# A helical minibinder against a Tsi6 domain protein

The starting design was a helical minibinder of 84 residues, set against a Tsi6 domain-containing protein from Pseudomonadota. Its second and third helices and a short loop faced a patch of the target made of both loops and helices.

Target sequence, possibly one domain of the full protein: MKSIDAVQRALALARTRAGKTPGFPLYASCVAQLEYLLSNLDGSVPVDRPKLRTFTIGHYAVREFEESDEELARALKDAYLIASKLADGVKVT

Starting binder: MTVEEAARRFERAWEEVKGKFSPSIRRYMDQALRKAREYLASSPDGRASPETKKALLAALNFMMTAFPDDPELKELYNAVKAAQ

Backbone model:
């Protein structure tokens, strides 16, 4: 799976969850982080490495969602790995 | 069933499983249920406000995501959604 497709999948899941449970701060945070990450991958916004290094979606996947929403947790882990690679200047495909 | 009865049953279901969840999720769910109970207790006509229905449905949606095959959660969701 290409990196942009993995991020698009995670964003679609997070948006669906946020729509069904509005006002839950963790879903809103996931949506915001994934929208930013997607904008880096589609070239519309330059990569801000310090911003990517502050991402919490990996923490949310492990600490908040792994047992309650396995599908979202896995998607967030995949997206977080991509964000980490961009933050380190590593090429993503 | 009434929204008040659905909220009480939902709170009991939540209390049975809340130990599985992080402190952040527990705080969100406990706050949503507490606010719903307080509003319903103070309602002059016993009807759920739109805000109370919305909060309960959001919390029930979270629980149905975590427990997708639980028929009681679906029953409670439908009762809250249908209420006046």
């Amino acid at each position: 799976m290409k990196s942009i497709d993995a991020v698009q999948r995670a964003l679609a899941l997070a948006r669906t969850r946020a729509g069904k449970t509005p006002g839950f701060p963790l879903y809103a945070s996931c949506v915001a982080q994934l929208e930013y990450l997607l904008s880096n991958l589609d070239g519309s916004v330059p990569v801000d490495r310090p911003k990517l290094r502050t991402f919490t979606i990996g923490h949310y996947a492990v600490r908040e969602f792994e047992e309650s929403d396995e599908e979202l947790a896995r998607a967030l882990k995949d997206a977080y790995l991509i964000a980490s690679k961009l933050a380190d200047g590593v090429k993503v495909t | 069933m009434t929204v008040e009865e659905a909220a009480r049953r939902f709170e009991r279901a939540w209390e049975e499983v809340k130990g599985k969840f992080s402190p952040s999720i527990r705080r969100y769910m406990d706050q949503a249920l507490r606010k719903a109970r307080e509003y319903l207790a103070s309602s002059p006509d016993g009807r759920a406000s739109p805000e109370t229905k919305k909060a309960l449905l959001a919390a029930l949606n979270f629980m149905m995501t975590a427990f997708p095959d639980d028929p009681e959660l679906k029953e409670l969701y439908n009762a809250v959604k249908a209420a006046q």

The binder's Ile25, Tyr28 and Phe62 gathered around Phe24, an aromatic residue in a target loop. From helix 3, Ala58 and Asn61 hydrogen bonded to the target's Thr21 and Lys20, while Thr65 rested on target Arg17 and Asp69. The binder's Phe21 and Ala66 met target Ser68, and its Ser22 hydrogen bonded to target Glu64.

All structures and outcomes here were predicted by computer and judged at the interface, with nothing measured. Each step mutated the parent sequence, meaning the best design so far, and was compared with it.

Step 1. Helix 3 received valine in place of Ala55, which had no steady target contact, and methionine in place of Phe62, which lay against target Phe24. The predicted outcome was a large gain of affinity. Val55 made no steady contact either, but Met62 reached both Phe24 and Tyr27 of the target. The binder's Ser22 also settled against target Glu64, and its Ile25 against target Phe65. A flexible side chain probably fitted among the aromatic rings better than a rigid one. Both mutations were carried forward.

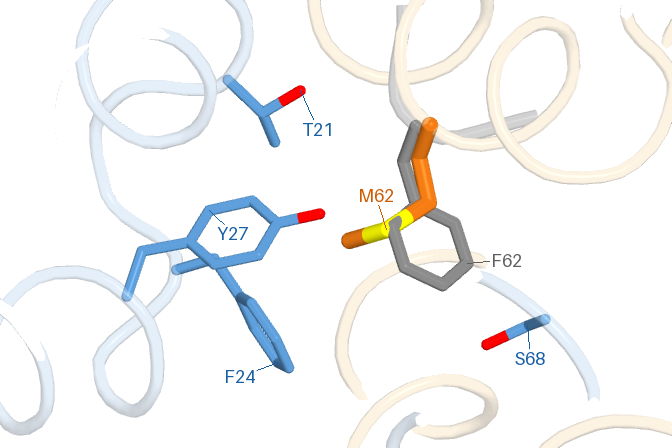
Methionine (orange) in place of Phe62 (gray), with target Thr21, Phe24, Tyr27 and Ser68 in blue. The close-ups each come from a single predicted structure, whose polar contacts are dashed; the text counts only contacts that most of the models share.

Step 2. Valine went in place of Ile25, which touched target Phe24 and Phe65, and isoleucine in place of Met62, which touched target Phe24 and Tyr27. The change was predicted to hurt binding badly. Val25 lost Phe65, and Ile62 traded Tyr27 for target Thr21. Both replacements were hydrophobic but shorter, suggesting that reach mattered.

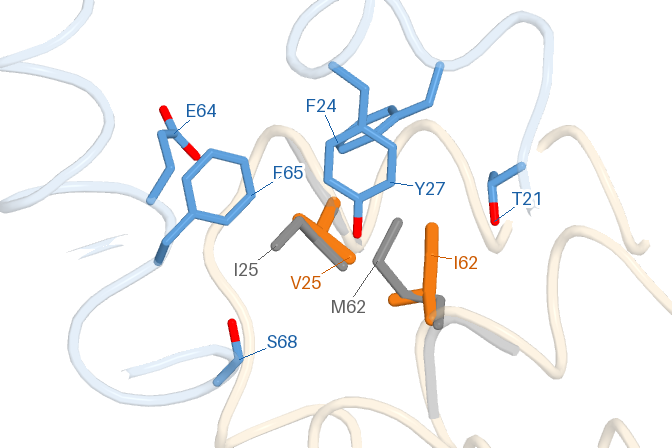
Valine in place of Ile25 and isoleucine in place of Met62, with target Phe24, Tyr27 and Phe65.

Step 3. This step put asparagine in place of Ser22, the partner of target Glu64, and arginine in place of Ala58, whose backbone hydrogen bonded to target Thr21. With these swapped in, the design ended up a much weaker binder in the prediction. It had no reliable placement on the target, so contacts could not explain the loss, though arginine may have crowded the target loop.

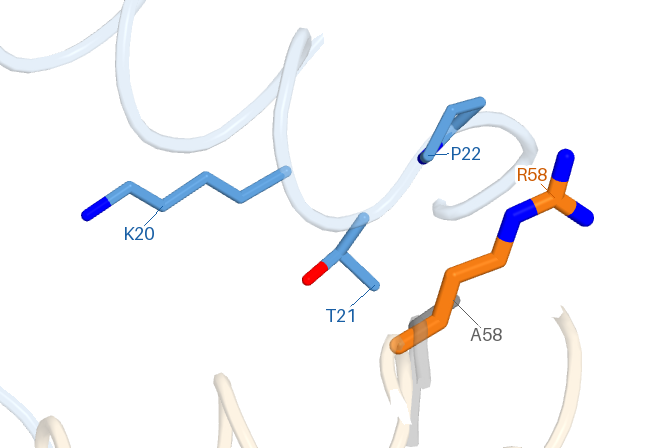
Arginine in place of Ala58, with target Lys20, Thr21 and Pro22.

Step 4. Glutamate went in place of Asn61, which leaned on target Lys20 and hydrogen bonded to its backbone. The computed result was a loss of affinity. Glu61 formed a salt bridge with that lysine, but the backbone bond disappeared, and binder Thr65 left target Arg17. An amide can donate a hydrogen bond where a carboxylate cannot, and the charge pair apparently did not make up the difference.

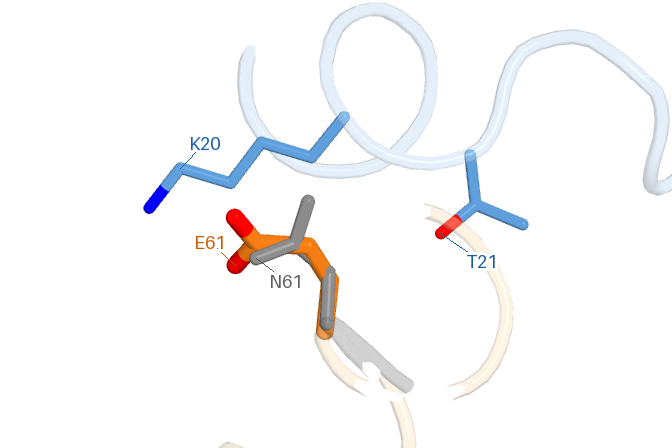
Glutamate in place of Asn61, with target Lys20 and Thr21.

Step 5. Phenylalanine returned in place of Met62, which spanned target Phe24 and Tyr27. The change greatly hurt predicted binding. Phe62 made a backbone hydrogen bond to target Thr21 but missed Tyr27, and the packing that binder Ser22 and Ile25 had gained in step 1 vanished. Because Val55 was still present, this pointed to methionine as the main source of that earlier gain.

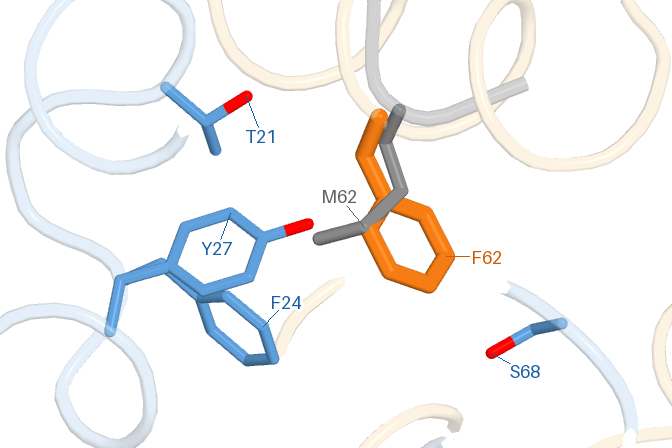
Phenylalanine in place of Met62, with target Thr21, Phe24, Tyr27 and Ser68.

Step 6. The binder's loop took asparagine in place of Phe21 and arginine in place of Ser22, residues that had met target Ser68 and Glu64 respectively. The design came out a far weaker predicted binder, with no dependable binding position. Arginine might seem a natural partner for this acidic stretch of the target, but any attraction was apparently too little to offset replacing the ring and the small hydroxyl side chain.

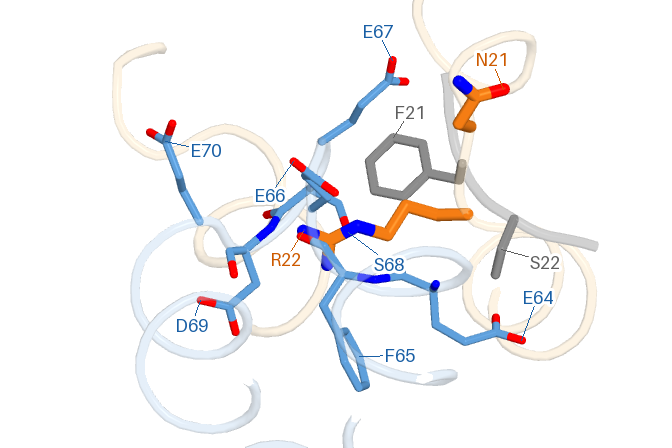
Asparagine in place of Phe21 and arginine in place of Ser22, overlaid on the parent's pose near target Glu64, Glu67 and Ser68.

Step 7. Proline went in place of Ala66, which touched target Ser68 from helix 3. The prediction showed essentially no change in affinity. Pro66 kept that contact, while binder Met62 gained target Thr21 and binder Thr65 lost target Arg17. These shifts may have cancelled out, and the parent sequence kept its alanine.

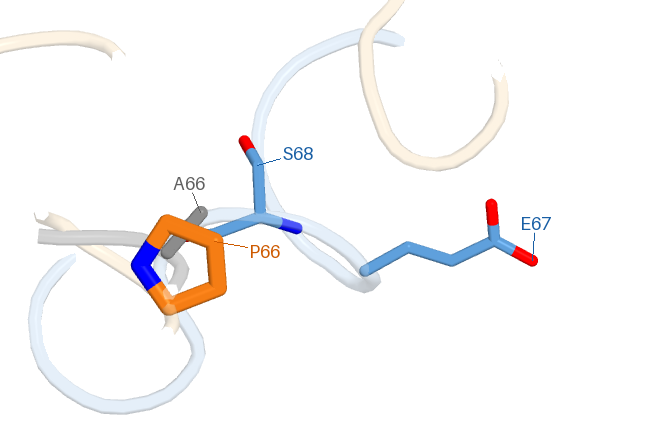
Proline in place of Ala66, with target Glu67 and Ser68.

Step 8. Helix 1 received leucine in place of Phe10, which had no lasting contact with the target. The change helped predicted binding. Leu10 also stayed clear of the target, yet binder Ser24 now rested on target Phe24, and binder Tyr28 touched target Gly23 and hydrogen bonded to the backbone of target Pro22. Repacking within the binder may have let helix 2 sit more snugly. Leu10 joined Val55 and Met62 in the parent sequence.

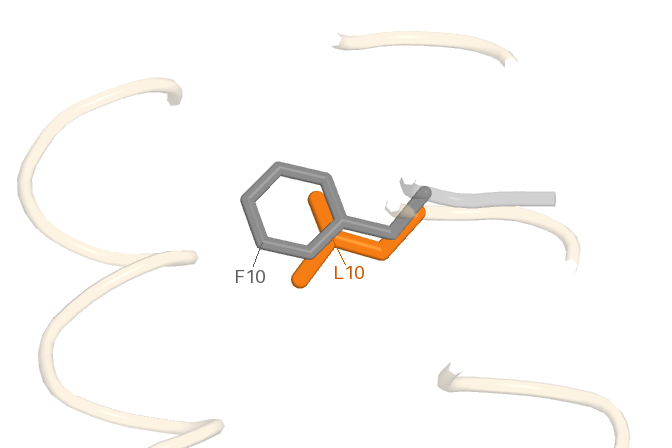
Leucine in place of Phe10, with no target residue near enough to draw.

Step 9. Tyrosine went in place of Phe21, which lay on target Ser68, and methionine in place of Ile25, which met target Phe24 and Phe65. With this pair, the design became a much weaker binder in the model. It adopted a different pose, with Met25 on target Leu81 and Tyr21 lacking a steady partner. The original site seemingly could not accommodate one or both replacements.

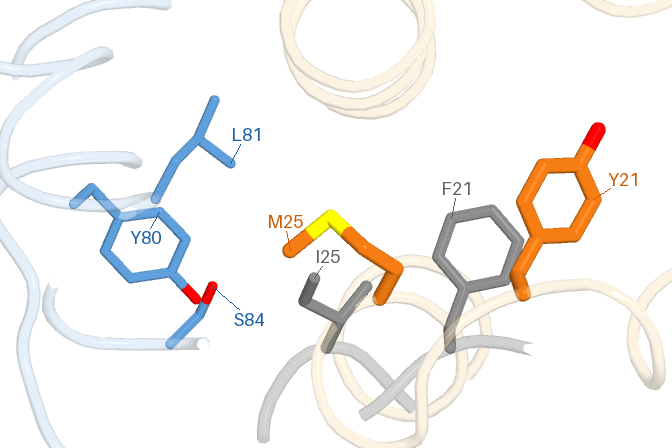
Tyrosine in place of Phe21 and methionine in place of Ile25, with the parent overlaid on the variant's pose near target Tyr80, Leu81 and Ser84.

Step 10. Next came alanine in place of Phe21, whose ring touched target Ser68. The predicted outcome was a large loss of affinity. Ala21 held no steady contact, binder Ile25 lost target Phe65, and binder Ala58 no longer nestled against target Thr21. New contacts from binder Ser24 to target Leu26 and from binder Met62 to target Thr21 did not compensate. The ring probably helped position its neighbors as well as touching the target itself.

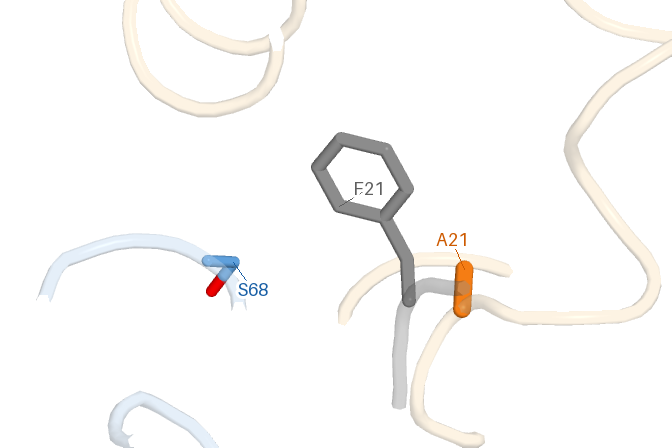
Alanine in place of Phe21, with target Ser68.

Step 11. This step put tyrosine in place of Ser22 and tryptophan in place of Asn61, the hydrogen bond partners of target Glu64 and Lys20. The change was computed to hurt binding severely. No trustworthy complex emerged, so the cause was uncertain, though large rings may not have fitted where small polar groups had sat.

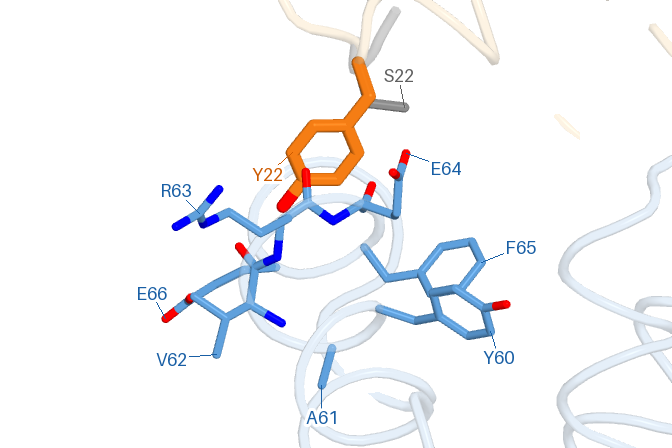
Tyrosine in place of Ser22, overlaid on the parent's pose near target Arg63, Glu64 and Phe65.

Step 12. Threonine went in place of Ser24, which touched target Phe24 and hydrogen bonded to target Glu64. With this swap, the design was expected to bind much like the parent sequence. Thr24 kept both interactions and added target Leu26, but binder Tyr28 lost target Pro22 and Gly23. The extra methyl group seemed to bring an even trade, and serine stayed.

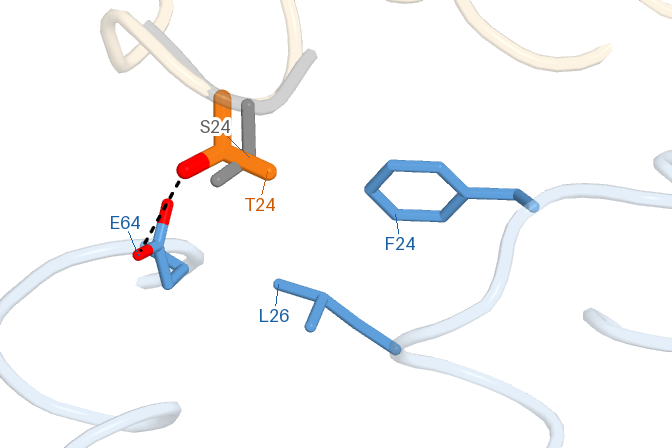
Threonine in place of Ser24, with target Phe24, Leu26 and Glu64.

Step 13. Glutamate was tried in place of Asn61 on the parent sequence that now carried Leu10, where the asparagine still bonded to the backbone of target Lys20. The computed result was a large loss of affinity. This time the binder could not be placed with confidence. As in step 4, the missing amide was a plausible cause, but no contacts were available to explain the steeper drop.

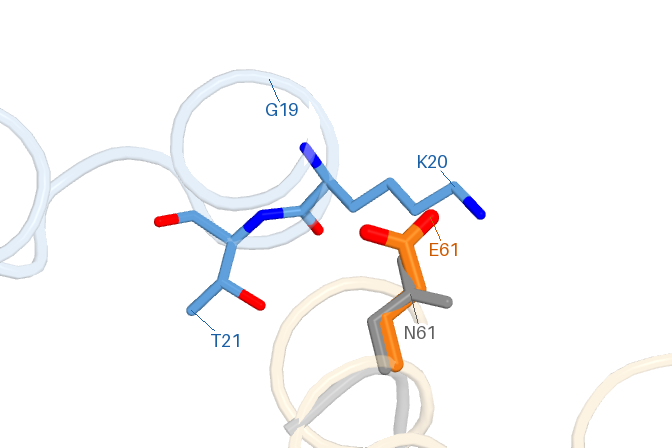
Glutamate in place of Asn61, overlaid on the parent's pose near target Gly19, Lys20 and Thr21.

Step 14. Glycine went in place of the binder's own Lys20, which grazed target Glu67, and alanine in place of Ile25, which sat against target Phe24 and Phe65. The change sharply hurt modelled binding. Gly20 still grazed Glu67, but Ala25 only brushed Phe24, and binder Met62 lost target Tyr27. Reduced hydrophobic packing was a likely reason, although glycine could also have loosened helix 1.

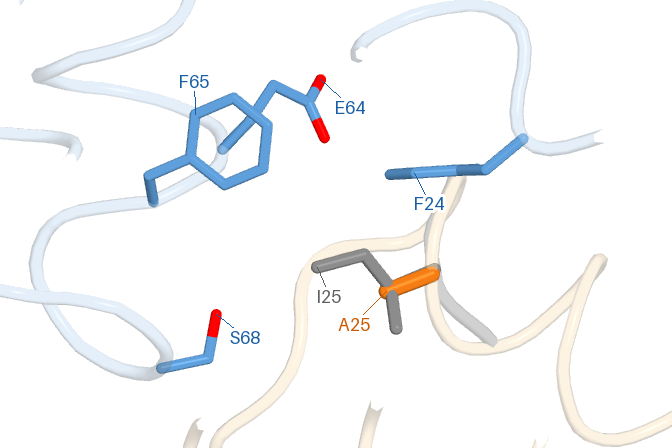
Alanine in place of Ile25, with target Phe24, Glu64, Phe65 and Ser68.

Step 15. Threonine went in place of Met62, the neighbor of target Phe24 and Tyr27. The design ended up a far weaker predicted binder. Thr62 hydrogen bonded to target Thr21 but reached neither ring. Binder Ala58 lost its own bond to Thr21, and binder Tyr28 left target Gly23. Threonine was probably too short and polar for this spot.

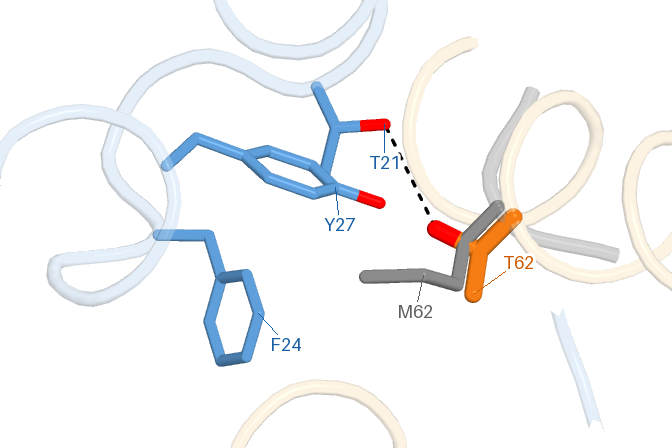
Threonine in place of Met62, with target Thr21, Phe24 and Tyr27.

Step 16. The binder took threonine in place of Lys20, which only skimmed target Glu67, and tyrosine in place of Ser24, which engaged target Phe24 and Glu64. The prediction was a large loss of affinity, with no well-defined pose. Crowding by tyrosine was plausible, but neither mutation was tested alone.

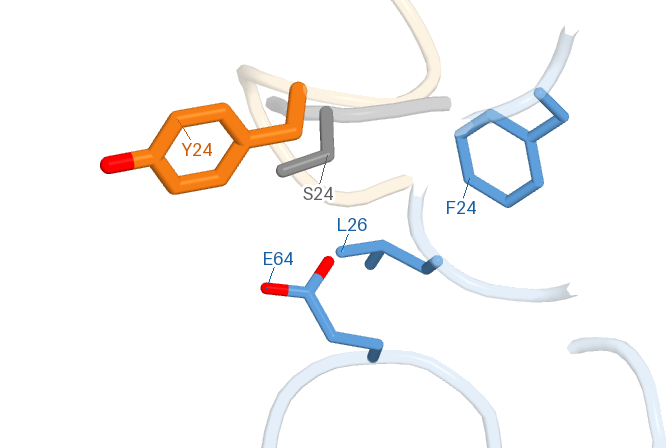
Tyrosine in place of Ser24, overlaid on the parent's pose near target Phe24, Leu26 and Glu64.

Step 17. Glutamine went in place of Met62, which lay across target Phe24 and Tyr27. The change was predicted to hurt binding greatly. Gln62 touched target Thr21 and hydrogen bonded to it and to Tyr27, but no longer packed against either ring, and binder Tyr28 lost target Gly23. Since glutamine is about as long and flexible as methionine, the position appeared to need hydrophobicity as well as reach.

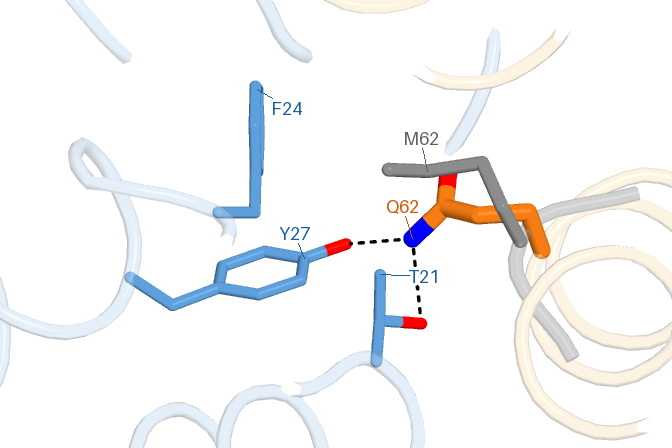
Glutamine in place of Met62, with target Thr21, Phe24 and Tyr27.

Step 18. Asparagine in place of Phe21 and arginine in place of Ser22 were now tried alongside Leu10, replacing the loop's contacts with target Ser68 and Glu64. The design came out a much weaker binder in the model and, as in step 6, found no convincing placement. Leu10 apparently did not make the loop tolerant of this pair.

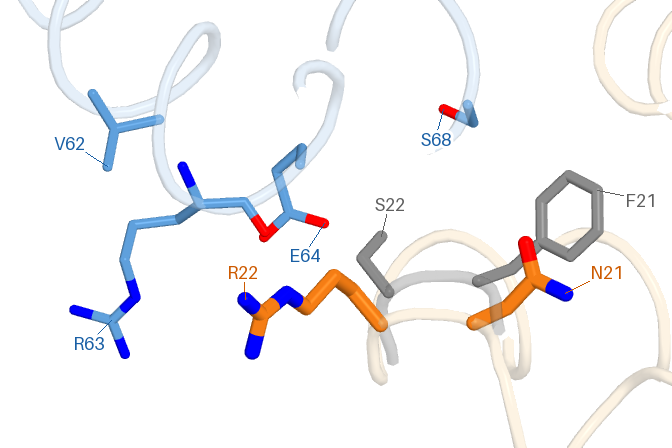
Asparagine in place of Phe21 and arginine in place of Ser22, with target Val62, Arg63, Glu64 and Ser68.

Step 19. Helix 2 received glycine in place of Ser24 and serine in place of Ile25, which between them had engaged target Phe24, Glu64 and Phe65. The predicted outcome was a large loss of affinity. The binder's position was too uncertain to read contacts from. Losing the hydrophobic side chain, losing the hydrogen bond and destabilizing the helix could each have contributed.

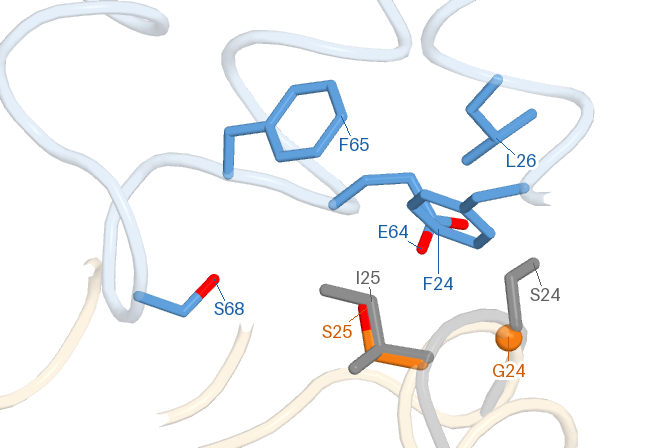
Glycine in place of Ser24 and serine in place of Ile25, with target Phe24, Leu26, Glu64 and Phe65.

The best design was the one from step 8, carrying Leu10, Val55 and Met62. Its interface was confidently modelled, and it was predicted to bind far better than the starting design.

Final binder: MTVEEAARRLERAWEEVKGKFSPSIRRYMDQALRKAREYLASSPDGRASPETKKVLLAALNMMMTAFPDDPELKELYNAVKAAQ

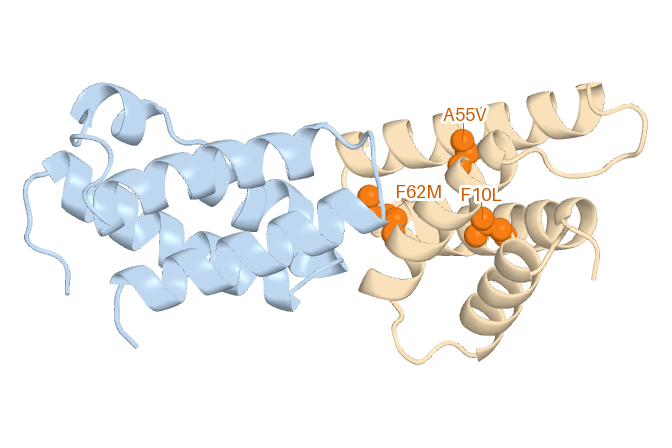
The whole final complex, with the target in pale blue, the binder in pale orange and the side chains that differ from the start as orange spheres.

Against this target, the predictions favored well-fitted hydrophobic contact with its aromatic residues Phe24, Tyr27 and Phe65. Binder position 62 did best with long, flexible, nonpolar methionine, and position 25 with isoleucine, although alternatives there were only tested alongside other mutations. The binder's Phe21 appeared to support this packing, while its Tyr28 covered the target loop. Away from the interface, leucine was favored over phenylalanine at binder position 10, whereas Val55 had no demonstrated role.

Around that center, the predictions favored compact binder side chains: serine at 22 and serine or threonine at 24 for target Glu64, asparagine at 61 for the backbone of target Lys20, alanine at 58 beside target Thr21, and alanine or proline at 66. They disfavored shortening the hydrophobic residues, exchanging their packing for hydrogen bonds, trading the backbone bond at position 61 for a salt bridge, and combinations that put bulky side chains in the small positions around the rim.